Client: The target is a polymerase beta nucleotidyltransferase domain-containing protein from Bacillales, and the design is a 66-residue minibinder.

Target sequence: MKDERREQLLKQLRGIVTDVLDSENVQVYLFGSWARKEEKGSSDIDIAINPGDGEISPKKWLELLEKVEESTIPYNADIVDMKKVNVKLGESIKREGILWKDFKNE

Starting design: NEEERRFRRGVERQLEKGARFFSSPERFDEFLELLIERAARRAPDPAEARRIVLRLIEEFLAQLAQ

A model of the two together, with the target as the first chain:
């Protein structure tokens, strides 16, 4: 499968995630095999949310899952809370992950 | 039936993902309340939807207690 299809899928997913989380003061990263361009045909798309000092609301989280399920994206999105990953993984996400959304500026 | 099986598996996936994501008891309880409401609207049989979801939640929580 070509890079073109990969980029279209990721652009679609990024759009859903950033639209749902637009009102939340969180960072969002793509990480894992899709961020490294090492994904296989059954690879989950790994997304990390960094809520900083806050929390993502369960309502927004469920809305995000519903929107992804309603989409035509044929892969499972695995969404993790960066505050719960081990330190090594958290550092890797910040270093090698692709930032999709940042904290709101002030 | 197949419709019902898809619904049950969908609720189970949401429970698994939510339990991994929400660690505080207050946020997890809020998540469960919202899951019941949203899943009931999507059930193929609305009359049974809430009962099925509650049973799936009970089963899921029992597994966690082991």
């Amino acid at each position: 499968m070509k890079d073109e299809r990969r980029e279209q899928l990721l652009k679609q997913l990024r759009g859903i995630v950033t639209d749902v989380l637009d009102s939340e003061n969180v960072q969002v990263y793509l990480f894992g095999s899709w961020a490294r361009k090492e994904e296989k045909g059954s690879s989950d798309i790994d997304i990390a949310i960094n809520p900083g000092d806050g929390e993502i609301s369960p309502k927004k989280w469920l809305e995000l899952l519903e929107k992804v399920e309603e989409s035509t994206i044929p892969y499972n999105a695995d969404i993790v809370d960066m505050k719960k990953v081990n330190v090594k993984l958290g550092e890797s996400i910040k270093r090698e992950g692709i930032l999709w959304k940042d904290f709101k500026n002030e | 039936n197949e419709e019902e099986r898809r619904f049950r598996r969908g609720v189970e996936r949401q429970l698994e993902k939510g339990a991994r994501f929400f660690s505080s008891p207050e946020r997890f309880d809020e998540f469960l309340e919202l899951l019941i409401e949203r899943a009931a609207r999507r059930a193929p049989d609305p009359a049974e939807a809430r009962r099925i979801v509650l049973r799936l939640i009970e089963e899921f929580l029992a597994q966690l207690a082991q």

How does the binder sit?

Consultant: All the structures and binding outcomes here are computed, not measured. The binder's first two helices and their connecting loop lie against a target helix and its neighbouring strands. Binder residues Phe21, Phe22 and Phe31 gather around the target's Trp61, while Glu30 and Leu34 rest on its Pro58. The binder's Arg13 pairs with target Glu69, Arg27 with Glu55, and Arg38 and Arg42 with Glu66. This design is our first reference, and a candidate replaces the reference only by doing better.

Client: Does putting leucine in place of Glu30 and aspartate in place of Arg42 make the binder less effective?

Consultant: Yes, it is predicted to be less effective. Leu30 still rests on the target's Pro58, but Asp42 loses the salt bridge to its Glu66, and the binder's Phe22 and Phe31 lose some packing. An acid probably suits this acidic patch poorly, though either substitution could contribute.

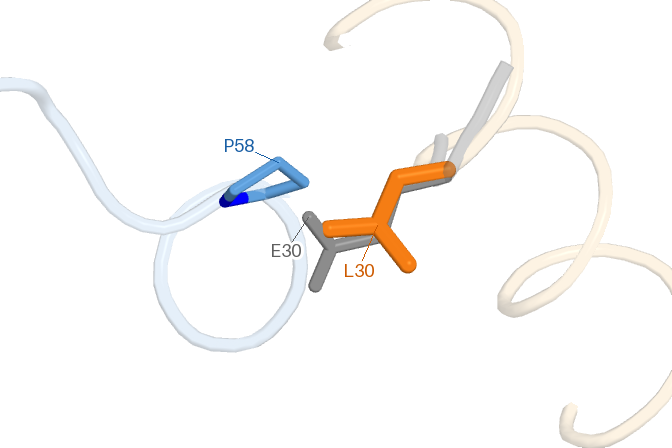
Leucine in place of Glu30 beside target Pro58, with the old side chain gray, the new one orange and target residues blue. Only one of the repeated predictions is pictured each time, with dashes for its possible hydrogen bonds; the text goes by what most predictions agree on, which may be fewer bonds.

Client: I wonder whether arginine in place of Ala39 makes a weaker binder.

Consultant: Not weaker, just equivalent in the prediction. Ala39, on the second helix, has no lasting contact, and arginine only grazes the target's Glu69. The binder's Leu35 and Arg42 pick up contacts, without evident benefit. The reference stays.

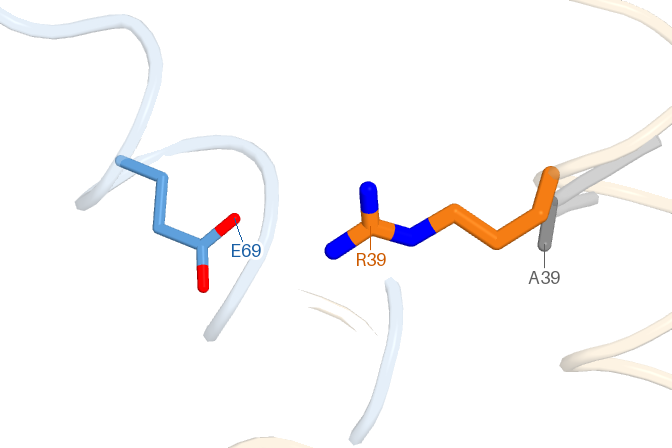
Arginine in place of Ala39, with target Glu69.

Client: Assess glycine in place of Ser23 with histidine in place of Arg38: gain or loss of affinity?

Consultant: A predicted loss. Ser23, in the loop, only brushes the target's Lys84, whereas Arg38 lies on its Leu62 and pairs with Glu66. The candidate has no dependable pose, so a looser loop and a lost charge are only possible explanations.

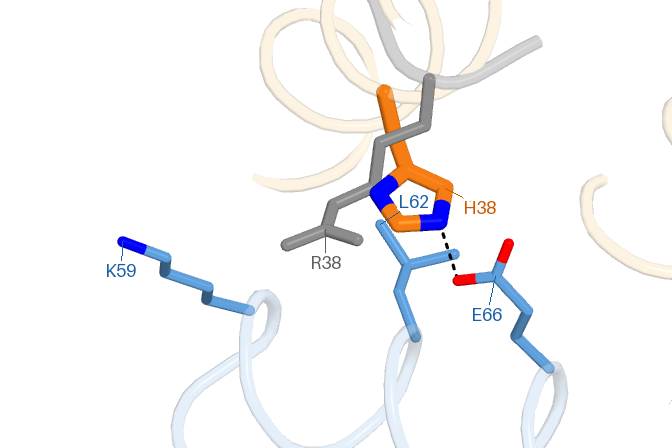
Histidine in place of Arg38, with target Lys59, Leu62 and Glu66.

Client: Claim: with alanine in place of Phe22 and phenylalanine in place of Leu35, binding about equals the reference. True or false?

Consultant: False; predicted binding is far worse. Phe22 covers the target's Ser57, Pro58 and Trp61, which alanine is probably too small to do. A ring at 35, on the edge of target Leu62, might crowd the fit, but the new placement is uncertain.

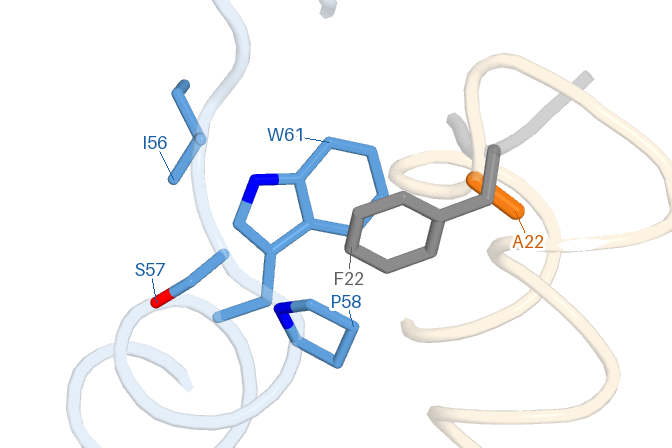
Alanine in place of Phe22, with target Ile56, Ser57, Pro58 and Trp61.

Client: Is the binder less effective with tyrosine in place of Leu34 and glutamine in place of Leu35?

Consultant: Yes, far less, by prediction. These second-helix leucines lie by the target's Pro58, Lys59 and Leu62. No reliable pose emerges; added bulk and polarity may disturb a greasy face.

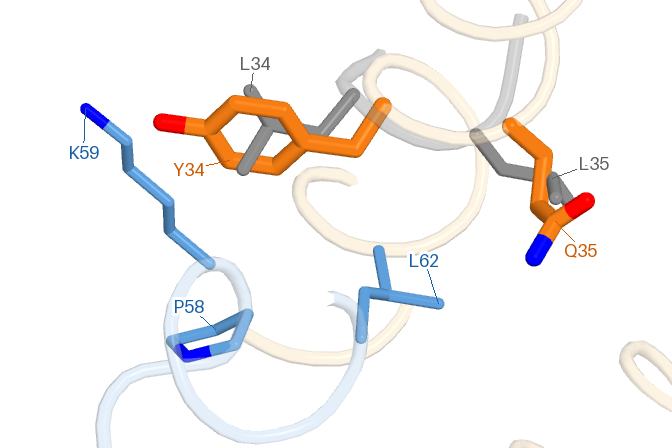
Tyrosine in place of Leu34 and glutamine in place of Leu35, with target Pro58, Lys59 and Leu62.

Client: Would alanine in place of Phe21 and proline in place of Glu30 weaken it?

Consultant: Yes, a weaker binder is expected, with no settled position. Phe21 nestles among the target's Ile49, Ile56, Trp61, Val80 and Asp81. Alanine gives up most of that bulk, and proline may distort the second helix.

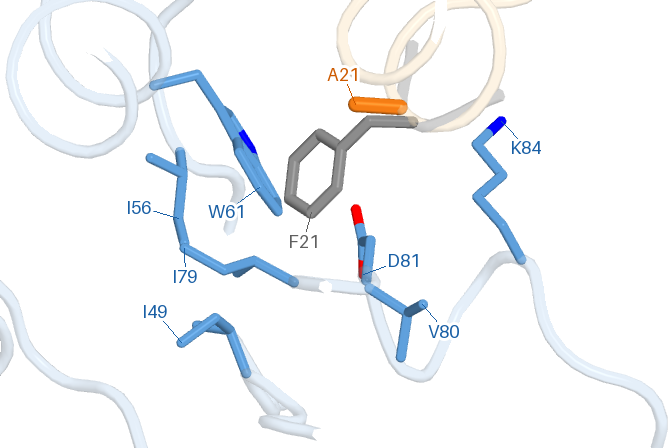
Alanine in place of Phe21, with target Ile49, Ile56, Trp61, Val80 and Asp81.

Client: Is affinity likely to rise or fall with glutamate in place of Phe22 and asparagine in place of Arg27?

Consultant: It is predicted to fall steeply. The new contacts are unclear, but glutamate would bring charge to the target's nonpolar Pro58 and Trp61, and asparagine cannot keep Arg27's salt bridge to its Glu55.

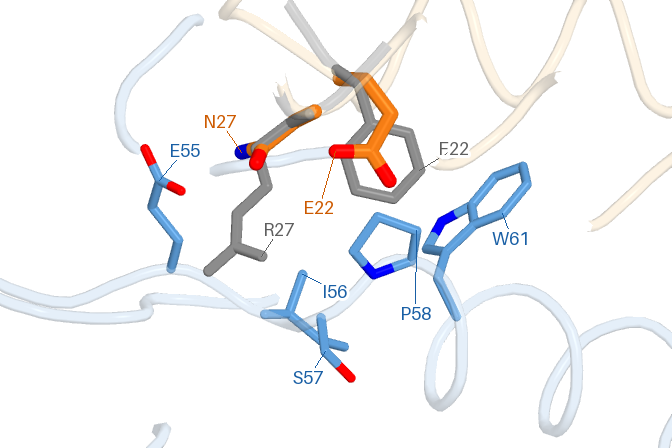
Glutamate in place of Phe22 and asparagine in place of Arg27, laid onto the earlier pose, with target Glu55, Pro58 and Trp61.

Client: True or false: leucine in place of Gln14 with isoleucine in place of Arg38 binds about like the reference.

Consultant: True, about equally in the model. Gln14, on the first helix, hardly reaches the target, while leucine settles on its Leu62 and Leu65. Ile38 keeps target Leu62 but loses the salt bridge to Glu66. A gain and a loss may cancel, and neither substitution is kept.

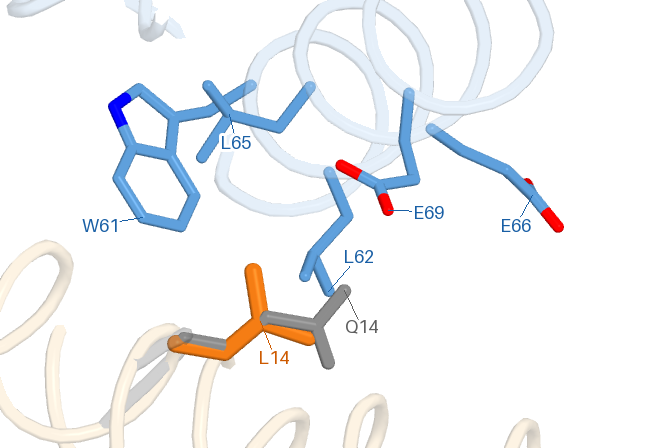
Leucine in place of Gln14, with target Leu62, Leu65, Glu66 and Glu69.

Client: Do valine in place of Phe22 and isoleucine in place of Phe31 make it less effective?

Consultant: Yes, less effective in the prediction, and its placement is doubtful. Both rings lie on the target's Pro58 and Trp61, and Phe31 also meets Leu62. Shorter, branched side chains may not reach as far.

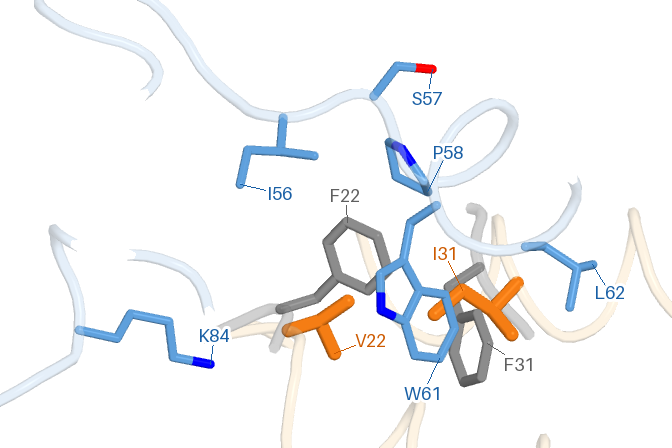
Valine in place of Phe22 and isoleucine in place of Phe31, with target Pro58, Trp61 and Leu62.

Client: Might phenylalanine in place of Gly18 and isoleucine in place of Glu30 give a weaker binder?

Consultant: Yes, a far weaker one is predicted. Glu30 rests on the target's Pro58, and Gly18, on the first helix, skims its Trp61. There may be no room for a ring at 18, though without a trustworthy pose that remains an inference.

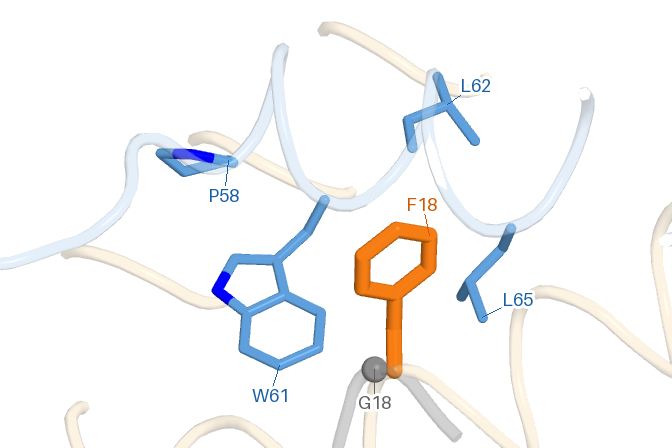
Phenylalanine in place of Gly18, with target Pro58, Trp61, Leu62 and Leu65.

Client: Assess the affinity with methionine in place of Phe22 and glutamine in place of Arg27.

Consultant: A large gain is predicted, and this becomes the reference. Met22 keeps the target's Pro58 and Trp61, leaves Ser57 and adds a backbone hydrogen bond to Lys84. Gln27 stays on target Pro58 without the Glu55 salt bridge. Nearby, the binder's Phe21 trades target Ile56 for Leu65, and Lys17 loses some contacts. Methionine, long and flexible as well as nonpolar, may let the loop seat better, but the pair shares the credit.

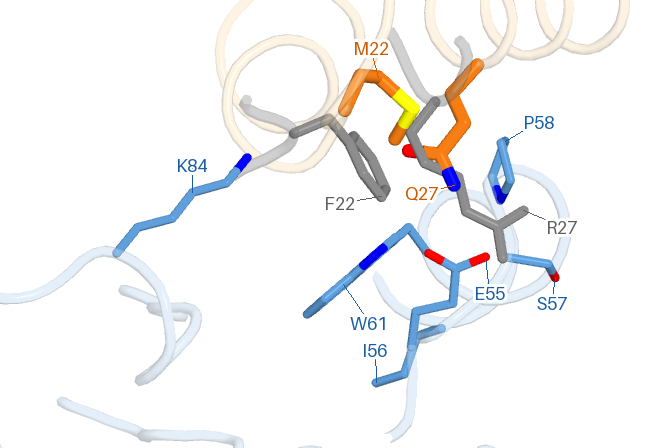
Methionine in place of Phe22 and glutamine in place of Arg27, with target Glu55, Pro58, Trp61 and Lys84.

Client: Claim: isoleucine in place of Gln14 leaves binding about the same.

Consultant: False; predicted binding is far better, so the reference now includes Ile14. Glutamine only skirts the target helix, whereas isoleucine lies against its Leu65, Glu66 and Glu69. The binder's Phe31 also gains target Leu65, and Leu35 gains Leu62, though Arg20 and Leu34 give up contacts. This substitution acts alone, probably by filling out the nonpolar interface. Leucine here packs too, but its tie comes with a second substitution on an earlier reference.

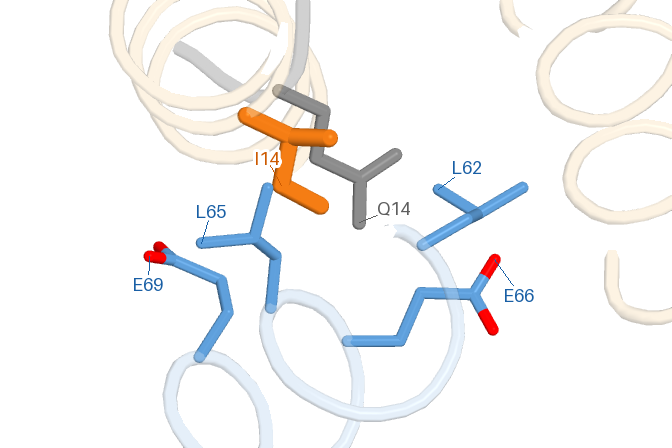
Isoleucine in place of Gln14, with target Leu62, Leu65, Glu66 and Glu69.

Client: Do tyrosine in place of Arg13 and isoleucine in place of Phe21 render it less effective?

Consultant: No; it is modelled as about equally effective. Tyr13 exchanges the salt bridge to target Glu69 for packing there and a hydrogen bond to the backbone of Ala77. Ile21 retains only target Trp61, while the binder's Lys17 switches from Asn76 to Asp78. These trades may balance, and the reference stands.

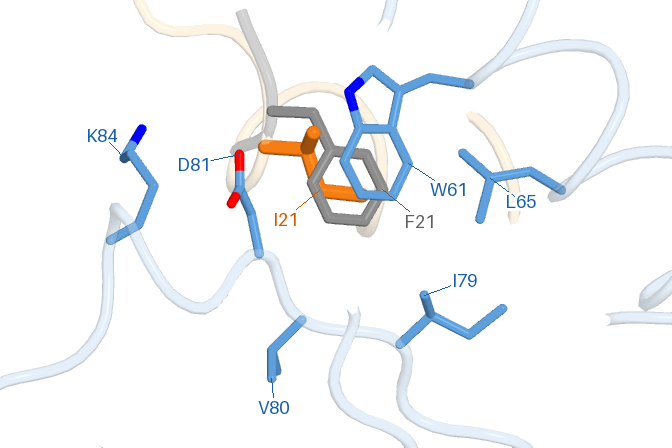
Isoleucine in place of Phe21, with target Trp61, Leu65, Val80 and Lys84.

Client: I wonder whether leucine in place of Phe21 and serine in place of Arg38 weaken it.

Consultant: Not weaker; stronger, in the prediction, and both carry forward. Leu21 holds the target's Trp61, Leu65 and Val80 but releases Ile79, Asp81 and Lys84. Ser38 hydrogen-bonds to target Glu66, replacing arginine's salt bridge and packing, and the binder's Leu34 regains Pro58. The contacts do not readily explain the gain.

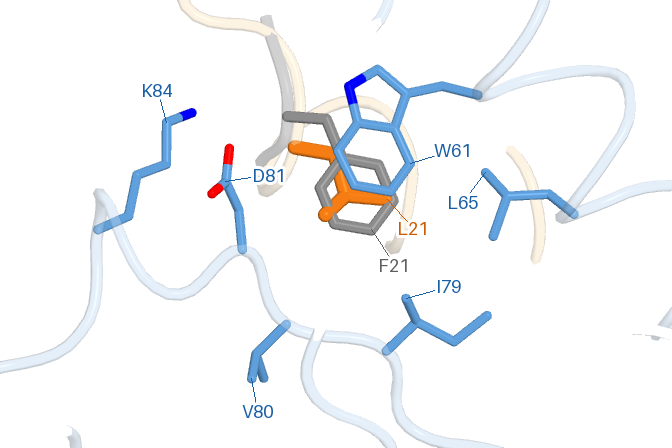
Leucine in place of Phe21, with target Trp61, Leu65, Ile79, Val80, Asp81 and Lys84.

Client: Gain or loss of affinity with asparagine in place of Arg13 and arginine in place of Leu35?

Consultant: A large predicted loss. The salt bridge to target Glu69 and the packing on its Leu62 both vanish, neither new residue finds a stable partner, and the binder shifts. A charge at 35 may be hard to accommodate.

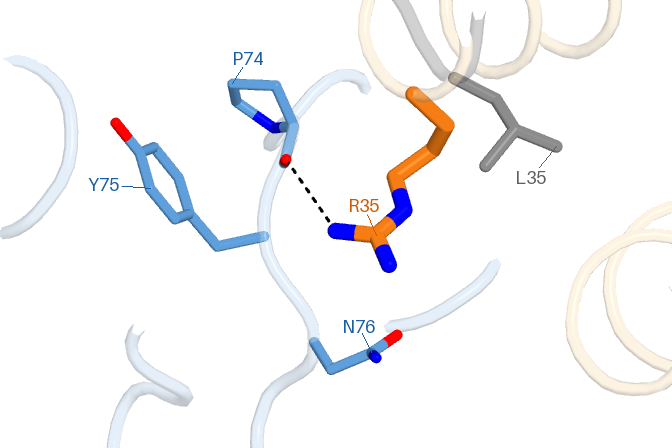
Arginine in place of Leu35, with the old binder laid onto the new pose and target Pro74, Tyr75 and Asn76.

Client: Methionine in place of Ser23 with histidine in place of Leu35 matches the reference. True or false?

Consultant: False; it is expected to bind far worse and has no clear pose. Ser23 is marginal to the interface, while Leu35 lies on the target's Leu62. That makes the polar ring my suspect, although the loop substitution could matter too.

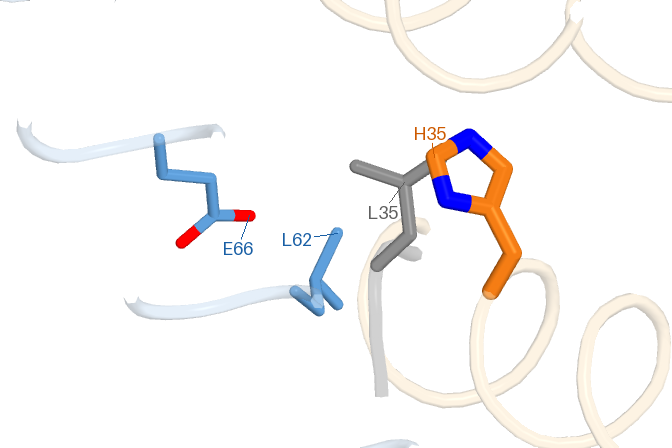
Histidine in place of Leu35, with target Leu62 and Glu66.

Client: Does isoleucine in place of Leu34 make it less effective?

Consultant: No; about equally effective, as computed. The side chain keeps target Lys59 and swaps Pro58 for Leu62, apparently an even exchange. Leu34 stays.

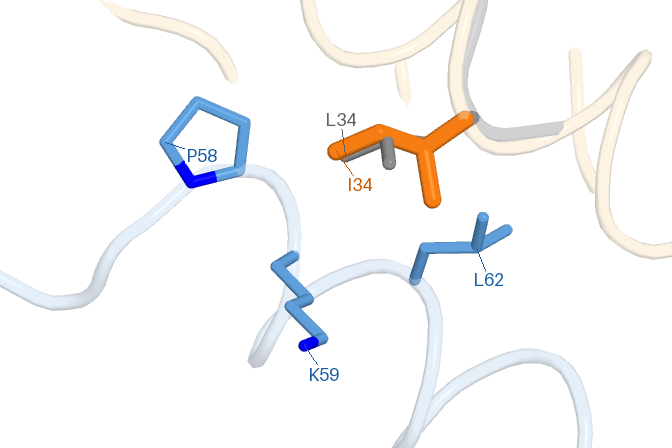
Isoleucine in place of Leu34, with target Pro58, Lys59 and Leu62.

Client: Would isoleucine in place of Glu30 and histidine in place of Ser38 make it weaker?

Consultant: Not weaker, just equivalent by prediction, so neither is kept. Ile30 stays on target Pro58, though the binder's Leu34 leaves it. His38 preserves the hydrogen bond to target Glu66 and packs against it and Leu62. Both residues appear in earlier, weaker candidates, so their partners or the older reference may explain those losses.

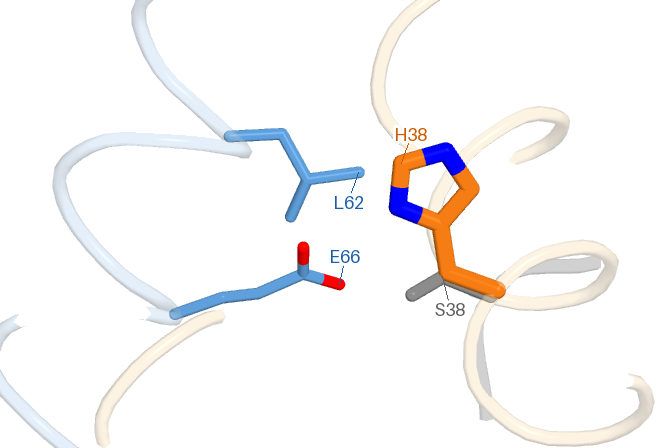
Histidine in place of Ser38, with target Leu62 and Glu66.

Client: Assess tyrosine in place of Phe31 with histidine in place of Leu35.

Consultant: It is predicted to lose much affinity, and the model cannot place it securely. Phe31 lies on the target's Leu62 and Leu65, with Leu35 alongside on Leu62. Both substitutions add polar groups to that greasy patch, a plausible cause.

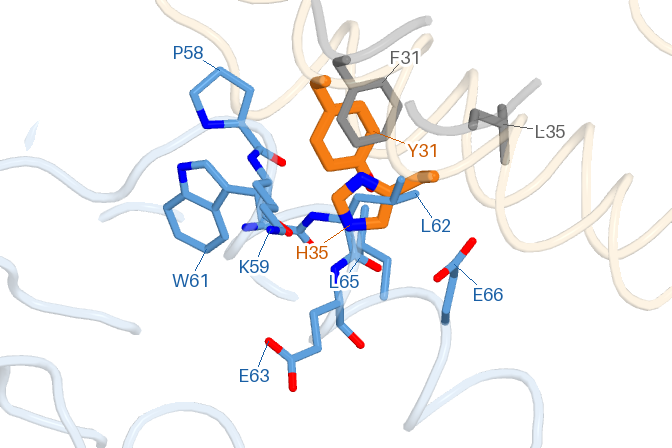
Tyrosine in place of Phe31 and histidine in place of Leu35, laid onto the earlier pose, with target Trp61, Leu62 and Leu65.

Client: Which design comes out best overall?

Consultant: The one carrying Ile14, Leu21, Met22, Gln27 and Ser38. It is predicted to bind far better than the start, with a confidently modelled interface.

Final design: NEEERRFRRGVERILEKGARLMSSPEQFDEFLELLIESAARRAPDPAEARRIVLRLIEEFLAQLAQ

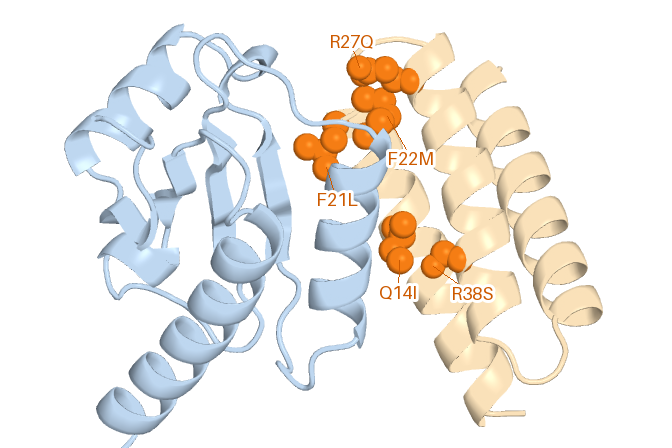
The final complex, with the target pale blue, the binder pale orange and side chains that differ from the start as orange spheres.

Client: What does this target want from a binder?

Consultant: The predictions favor nonpolar cover for its Pro58, Trp61, Leu62 and Leu65. On the binder, that means isoleucine at 14, the only gain traced to a single substitution, with leucine at 21, flexible methionine at 22, phenylalanine at 31, leucine or isoleucine at 34, and leucine at 35.

Around that core they favor polar partners: binder Arg13 for target Glu69, Lys17 for Asn76 and Ala77, Gln27 for Glu55, Ser38 for Glu66, and Arg42 for Glu66 and Glu70. The backbone at binder positions 20 and 22 holds target Lys84. Binder positions 30 and 38 look fairly tolerant, and the starting salt bridges at 27 and 38 are dispensable.

They disfavor replacing the binder's Leu35, since every such candidate does far worse. They also argue against short or charged side chains at 22, alanine at 21, bulk at 18, proline at 30 and an acid at 42. Each of those warnings comes from paired substitutions, so none is pinned on one residue.